Designing a minibinder against SinR

The site on the helix-turn-helix transcriptional regulator SinR posed a problem of mixed chemistry. Two helices and their adjoining loops placed leucines, alanines and an isoleucine among several asparagines and a lysine. Covering nonpolar side chains is generally favorable, but burying an amide or a charge without giving it a partner is costly, and here the two kinds of surface lay side by side.

Target sequence: MPKNQSNYKQLFSHNLRRLRESKNISQENLANLAGLHRTYVSSVERGERNISIDSMEKLANALNVDIRELLDPKLLKE

The starting design, a helical minibinder of 91 residues: SWGMSPEQRENIERFLRGFARMIENGKVSPSGAEQLVLAIRNVLRNMRQAGALTEEVEREAEQLIEELRKNPRSPEILRRAIQFLRRLLSQ

Structure prediction before any mutation:
Amino acid sequence: MPKNQSNYKQLFSHNLRRLRESKNISQENLANLAGLHRTYVSSVERGERNISIDSMEKLANALNVDIRELLDPKLLKE
Amino acid sequence: SWGMSPEQRENIERFLRGFARMIENGKVSPSGAEQLVLAIRNVLRNMRQAGALTEEVEREAEQLIEELRKNPRSPEILRRAIQFLRRLLSQ
Repeated sequence: MPKNQSNYKQLFSHNLRRLRESKNISQENLANLAGLHRTYVSSVERGERNISIDSMEKLANALNVDIRELLDPKLLKE
Repeated sequence: SWGMSPEQRENIERFLRGFARMIENGKVSPSGAEQLVLAIRNVLRNMRQAGALTEEVEREAEQLIEELRKNPRSPEILRRAIQFLRRLLSQ
């Protein structure tokens, strides 16, 4: 678990994976709903890619969640 | 078309094609129905942002969402949702 409060890339990655899995959606289907490439979604979930605000909005809409849930630090506390 | 880019439209179509294949193979599940609900909501959101969403389309979508949630494993209802989305994408 990262202790660095400035690592929002990891925060988003963890929240994205949890929300996607809670809705039983594959990375491929999430990418298709969001209008993104599957490899982009995969790399974002691995914490390997900086994500644009536009892409964050696309993913939030595809999951039908508020974008703030993807940035909520409380989800890092298992 | 009503404002969805050709790439966005193709992404949704690939999603729908995958679902149609799962229905043909008997691999339906309640999570599949919820994914079609998400697809419907995503397309409606894009139509609303483009000023193309009518009350009639919105009512049809809400009726389909209700049926999907009541009968999440019905191939007939799943196919109707796919057909509905394809009609919207072809406009």

All structures and effects on binding described here came from computation, with nothing measured in the lab.

The starting binder met the target with two helices. On helix 1, N11 lay against the target's N32 and G35, I12 against L33, and F15 against N29 and L33. On helix 2, S31 touched the target's N24 and L38 touched I25. The binder's Q35 also rested on I25 and formed hydrogen bonds to N29 and the backbone of N24, while R45 reached the backbone of the target's N61. Each variant carried one mutation and was compared with the template, meaning the best design up to that point.

1. A39L, in the binder's helix 2, was predicted to bind worse than the starting design. The alanine had only grazed the target's L33, and with leucine the complex could not be placed with confidence. A larger nonpolar side chain might have improved that contact, but the result suggested there was too little room for one.

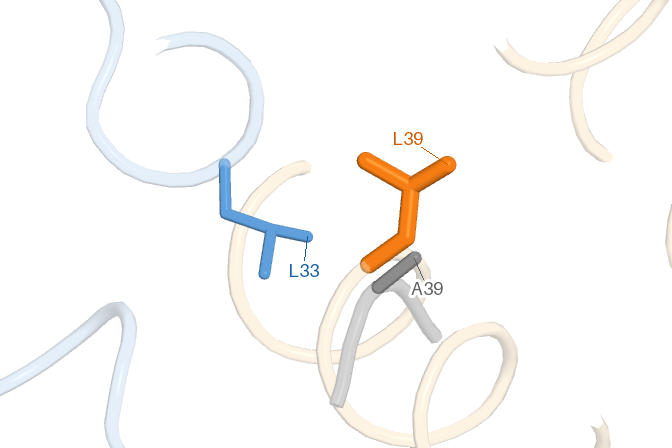
The binder's A39L mutation beside target L33, with the old side chain in gray, the new one in orange and target residues in blue. Only one of the repeated predictions is pictured each time, with dashes for its possible hydrogen bonds; the text counts only contacts that most of the models share.

2. N11D, in helix 1, was expected to reduce affinity. The asparagine had rested against the target's N32 and G35, whereas the aspartate variant yielded no reliable binding geometry. The two side chains are nearly the same shape, so the likely problem was a negative charge, and the loss of a hydrogen bond donor, next to a neutral patch.

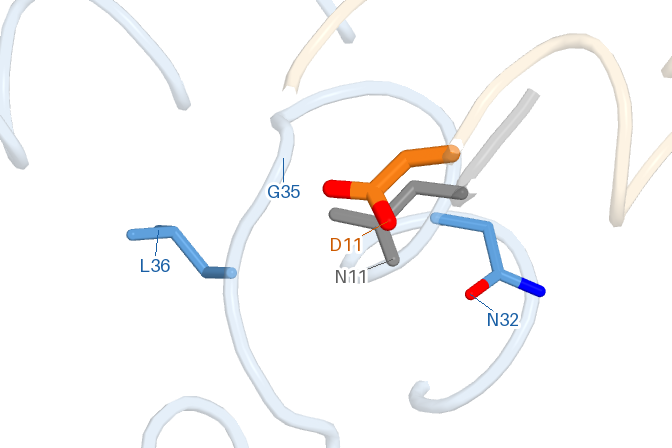
N11D on the binder, shown with target residues N32, G35 and L36.

3. L38M, in helix 2, left predicted binding about the same. Leucine had contacted the target's I25, and the more flexible methionine lay against K23, L33 and L63 instead. Meanwhile, the binder's Q35 lost its hydrogen bond to the target's N29. The rearrangement brought no net benefit, and the template kept its leucine.

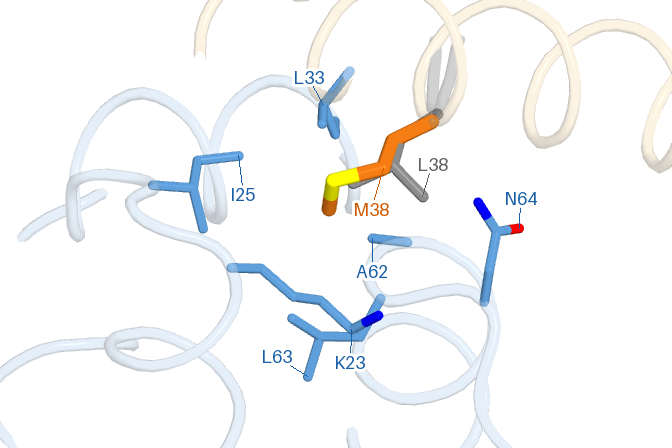
L38M among the target's K23, I25, L33, A62, L63 and N64.

4. Q8H, in helix 1, was predicted to stabilize the complex greatly. Glutamine had made no lasting contact with the target. Histidine formed a hydrogen bond to the backbone of L33 and settled against A34 and G35, where a target helix ends. Carbonyls at the end of a helix often lack partners, and a compact ring with an NH donor plausibly suited that spot. Although the binder's Q35 lost its bond to N29, this variant became the template.

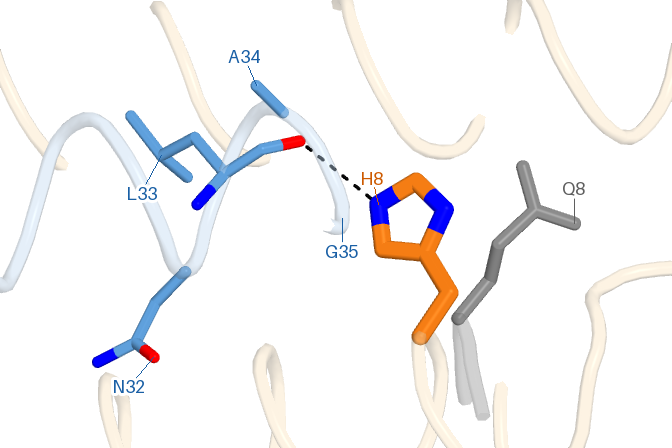
Q8H next to the target segment running from N32 to G35.

5. For E7A, one position earlier in helix 1, the prediction was essentially no change in binding. Neither glutamate nor alanine held a persistent contact with the target, so removing the charge apparently mattered little. The mutation was not carried forward.

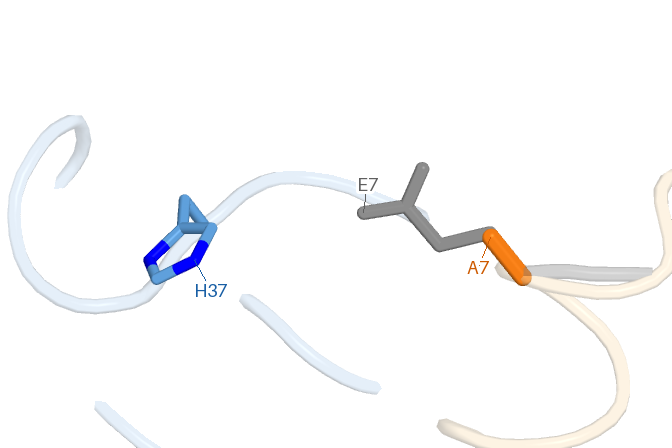
E7A on the binder, drawn with the target's H37.

6. A39V was expected to hurt binding badly. The light touch between the binder's alanine and the target's L33 gave way to a complex with no dependable arrangement. Valine is smaller than leucine, but it branches close to the backbone and is less comfortable in a helix than alanine. Even this modest addition of bulk seemed to be too much.

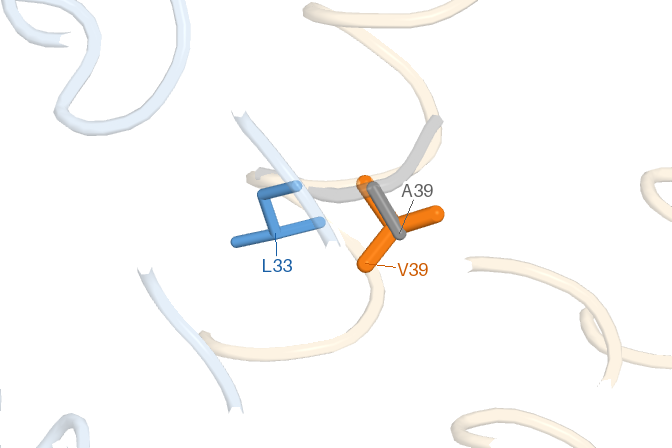
A39V in the binder's helix 2, near target L33.

7. A39M was predicted to bind far worse than the template. Once again, replacing the alanine that skimmed the target's L33 left the docking uncertain. Methionine is flexible and unbranched and forms helices readily, so size was the simplest explanation common to all three replacements. The alanine probably let helix 2 approach the target closely.

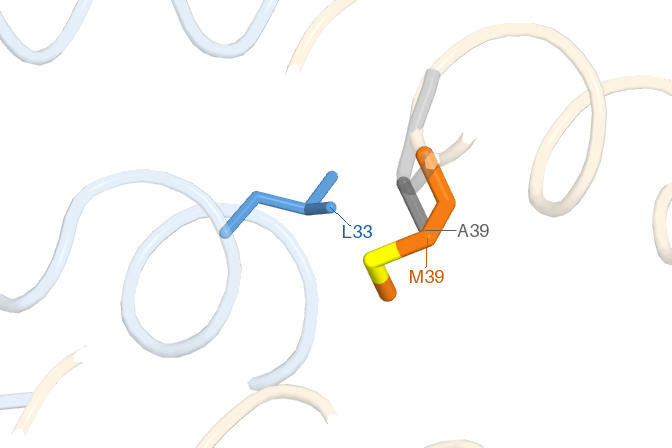
A39M and the target's L33.

8. With N11E, affinity was expected to fall sharply. In this template the asparagine touched the target's N32. Glutamate touched both N32 and G35, and the binder's Q35 regained its hydrogen bond to N29. Those added contacts did not account for the outcome. As with aspartate, the cost may have come from pressing a carboxylate against a surface that offered no compensating charge.

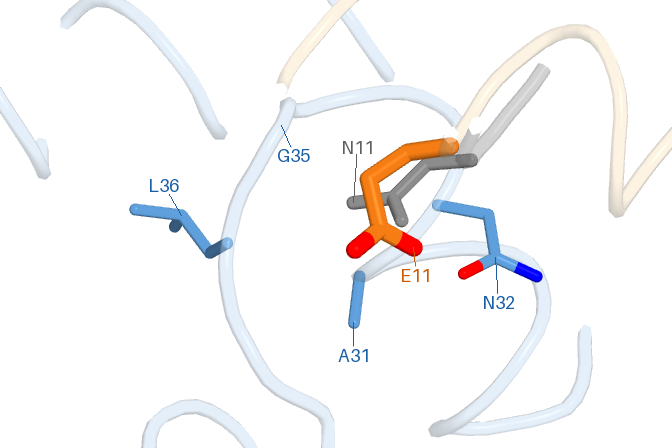
N11E facing target residues A31, N32, G35 and L36.

9. H8F was predicted to destabilize the complex. The binder's histidine had bonded to the backbone of the target's L33 and lain against A34 and G35, while phenylalanine kept no consistent contact at all. Its ring cannot donate a conventional hydrogen bond, so an aromatic group alone did not appear to be enough here.

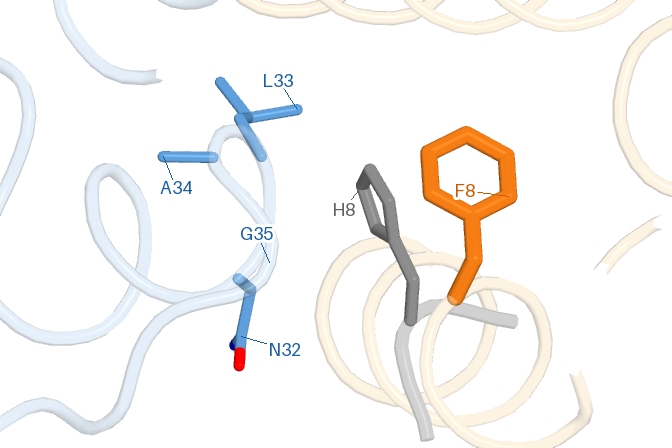
H8F alongside the target's N32, L33, A34 and G35.

10. N11G was expected to enhance affinity by a wide margin. Asparagine had leaned on the target's N32, and glycine only brushed it, so no new contact at this position explained the gain. Glycine usually carries a cost in a helix. One reading, consistent with the two acidic variants, was that this spot was tight and poorly suited to a polar side chain, and that removing it let helix 1 sit more comfortably. The new template carried both Q8H and N11G.

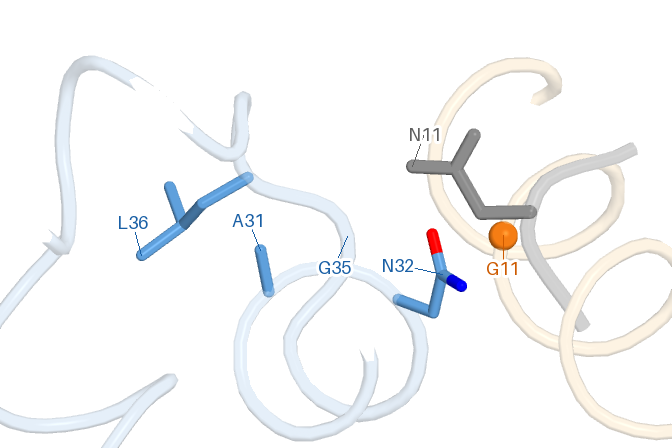
N11G, with the target's A31, N32, G35 and L36 drawn nearby.

11. S31Q, in helix 2, made no appreciable difference to predicted binding. Serine and glutamine both sat against N24 in a target loop. Either neutral polar side chain seemed an acceptable neighbor for that amide, and the extra length added nothing. Serine stayed in the template.

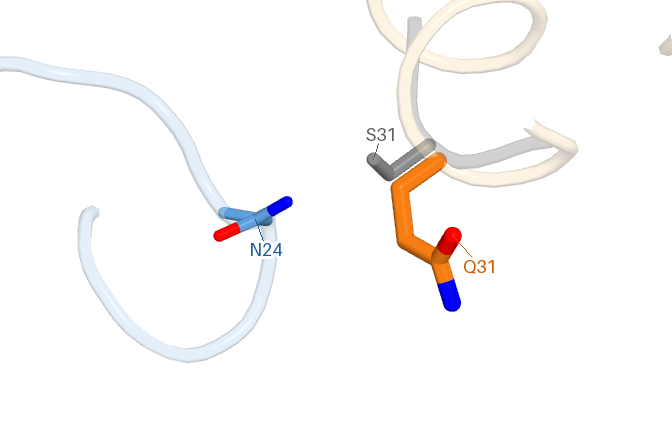
S31Q beside the target's N24.

12. R41N, also in helix 2, was expected neither to help nor to hurt. Arginine had made only glancing contact with the target's N64, and the same was true of asparagine. This suggested a position at the rim of the interface, where length and charge counted for little. The template was unchanged.

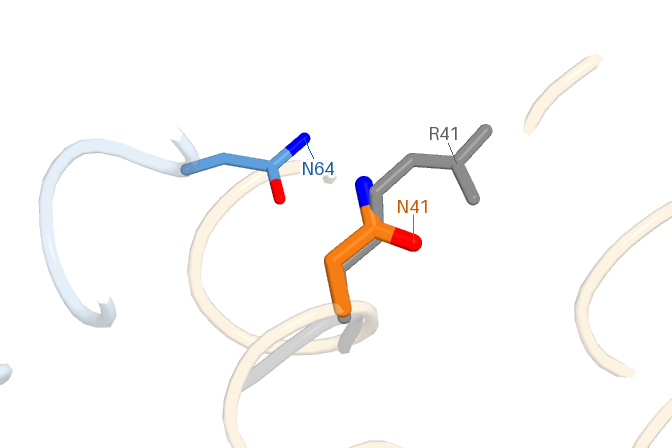
R41N on the binder, near target N64.

13. H8W was predicted to bind worse. Like the histidine in this template, tryptophan formed a hydrogen bond to the backbone of the target's L33 and touched G35. The binder's N42 even gained a bond to the L33 backbone, so the contacts gave no clear reason for the decline. Taken with the glutamine and phenylalanine results, it hinted that position 8 needed a compact ring as well as a donor.

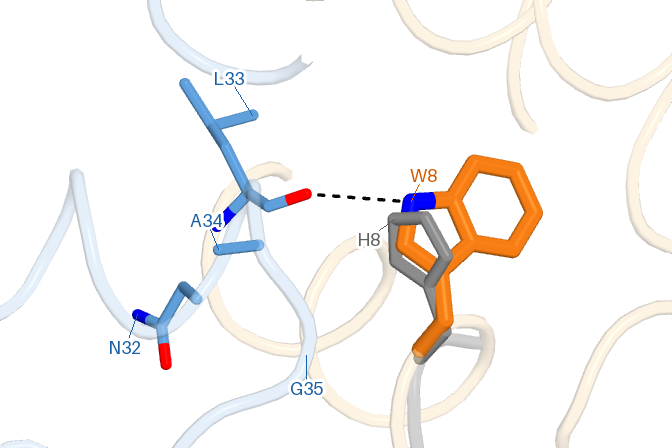
H8W shown with target residues N32 through G35.

14. N42V, in helix 2, was expected to help binding. Asparagine had been loosely in touch with the target's L33, N61 and A62, whereas valine made firm contact with A62. Placing a small nonpolar group against an alanine methyl probably cost less than partly burying an amide. Elsewhere, the binder's Q35 gained a hydrogen bond to the backbone of K23, and its R45 lost one to N64. N42V joined Q8H and N11G in the template.

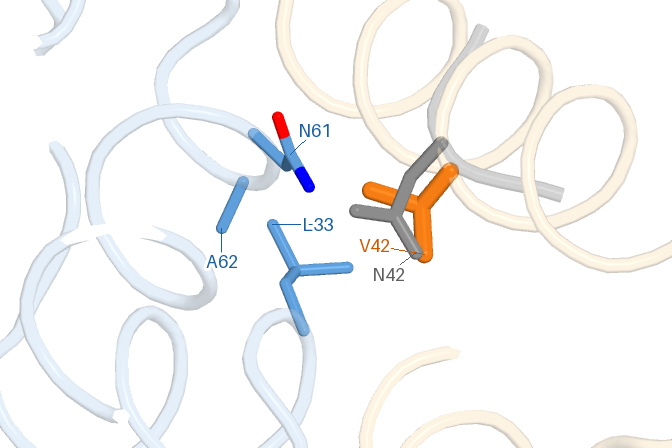
N42V among the target's L33, N61 and A62.

15. Predicted affinity dropped with I12S, in helix 1. Isoleucine had covered the target's L33, but serine left that contact and only grazed N32. Helix 2 changed partners too: L38 met the target's K23, and R45 formed hydrogen bonds to N64 and the backbone of V65, while S31 lost a bond to N24 and Q35 lost its bond to the K23 backbone. The most likely cause of the decline was the loss of hydrophobic cover for L33.

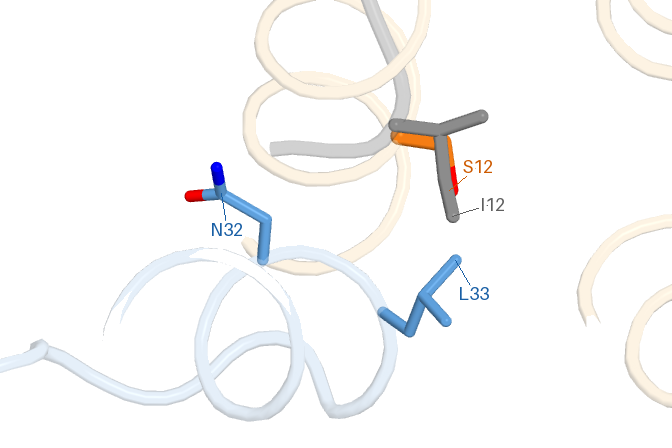
I12S next to the target's N32 and L33.

16. I12L was predicted to bind about as well as the template. Leucine rested on the target's L33 just as isoleucine had. Together with the serine result, this suggested that the position needed nonpolar bulk but was not particular about branching. Isoleucine was retained.

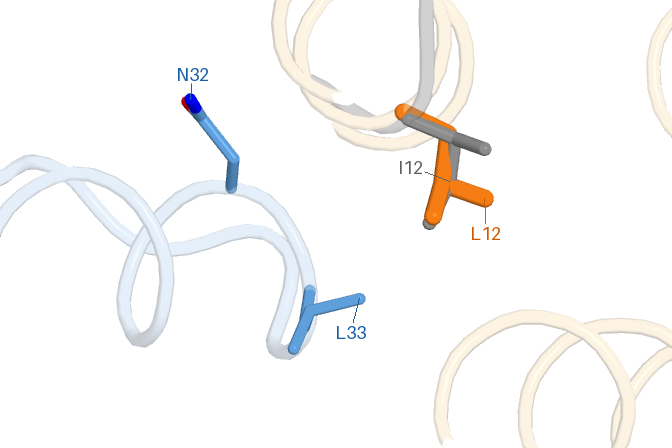
I12L, drawn with target residues N32 and L33.

17. R45P, in helix 2, was expected to weaken the complex. Arginine had lain against the target's N61, and proline had no stable contact with the target. Proline also lacks the backbone NH that a helix relies on, so lost reach and a disturbed helix could both have contributed. The template kept its arginine.

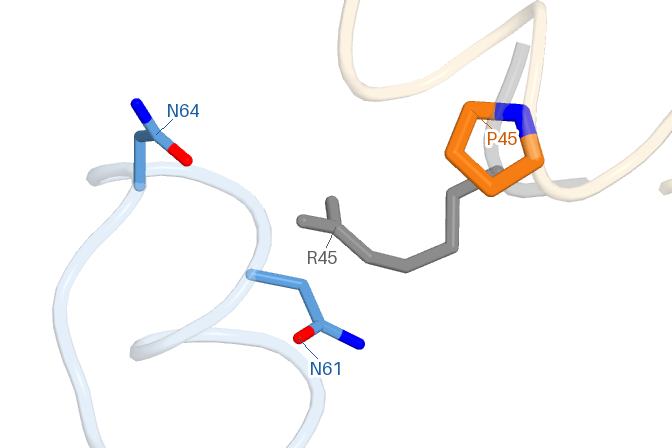
R45P on the binder, with the target's N61 and N64.

The best design overall was variant 14, which combined Q8H, N11G and N42V. It was predicted to bind far better than the starting design, and its interface was modelled with confidence.

Final sequence: SWGMSPEHREGIERFLRGFARMIENGKVSPSGAEQLVLAIRVVLRNMRQAGALTEEVEREAEQLIEELRKNPRSPEILRRAIQFLRRLLSQ

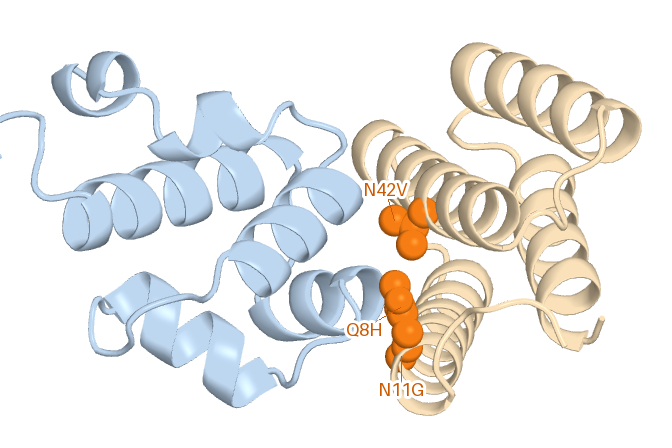
The whole final complex, with the target in pale blue, the binder in pale orange and the side chains that differ from the start as orange spheres.

The predictions favored a binder that covered the target's L33 with nonpolar side chains and met the nearby backbone with hydrogen bond donors. On helix 1, that meant histidine at position 8, bonding to the L33 backbone and lying against A34 and G35, along with isoleucine or leucine at 12 and glycine at 11. The binder's F15 also covered N29 and L33, and its R14 bonded to N32, although neither was varied.

On helix 2, the favored residues were alanine at 39, valine at 42 against the target's A62, and leucine or methionine at 38, where the final leucine met L63 and N64. The binder's Q35, also never varied, bonded to the backbones of K23 and N24 and rested on I25. Serine or glutamine at 31 served beside the target's N24, and arginine at 45 reached N61. Positions 7 and 41 tolerated the one change tried at each.

The predictions argued against acidic residues at binder position 11, added bulk at 39, phenylalanine or tryptophan at 8, a small polar residue at 12 and proline at 45. They favored a close fit over sheer contact, with side chains kept minimal at 11 and 39, where the binder seemed to have the least room.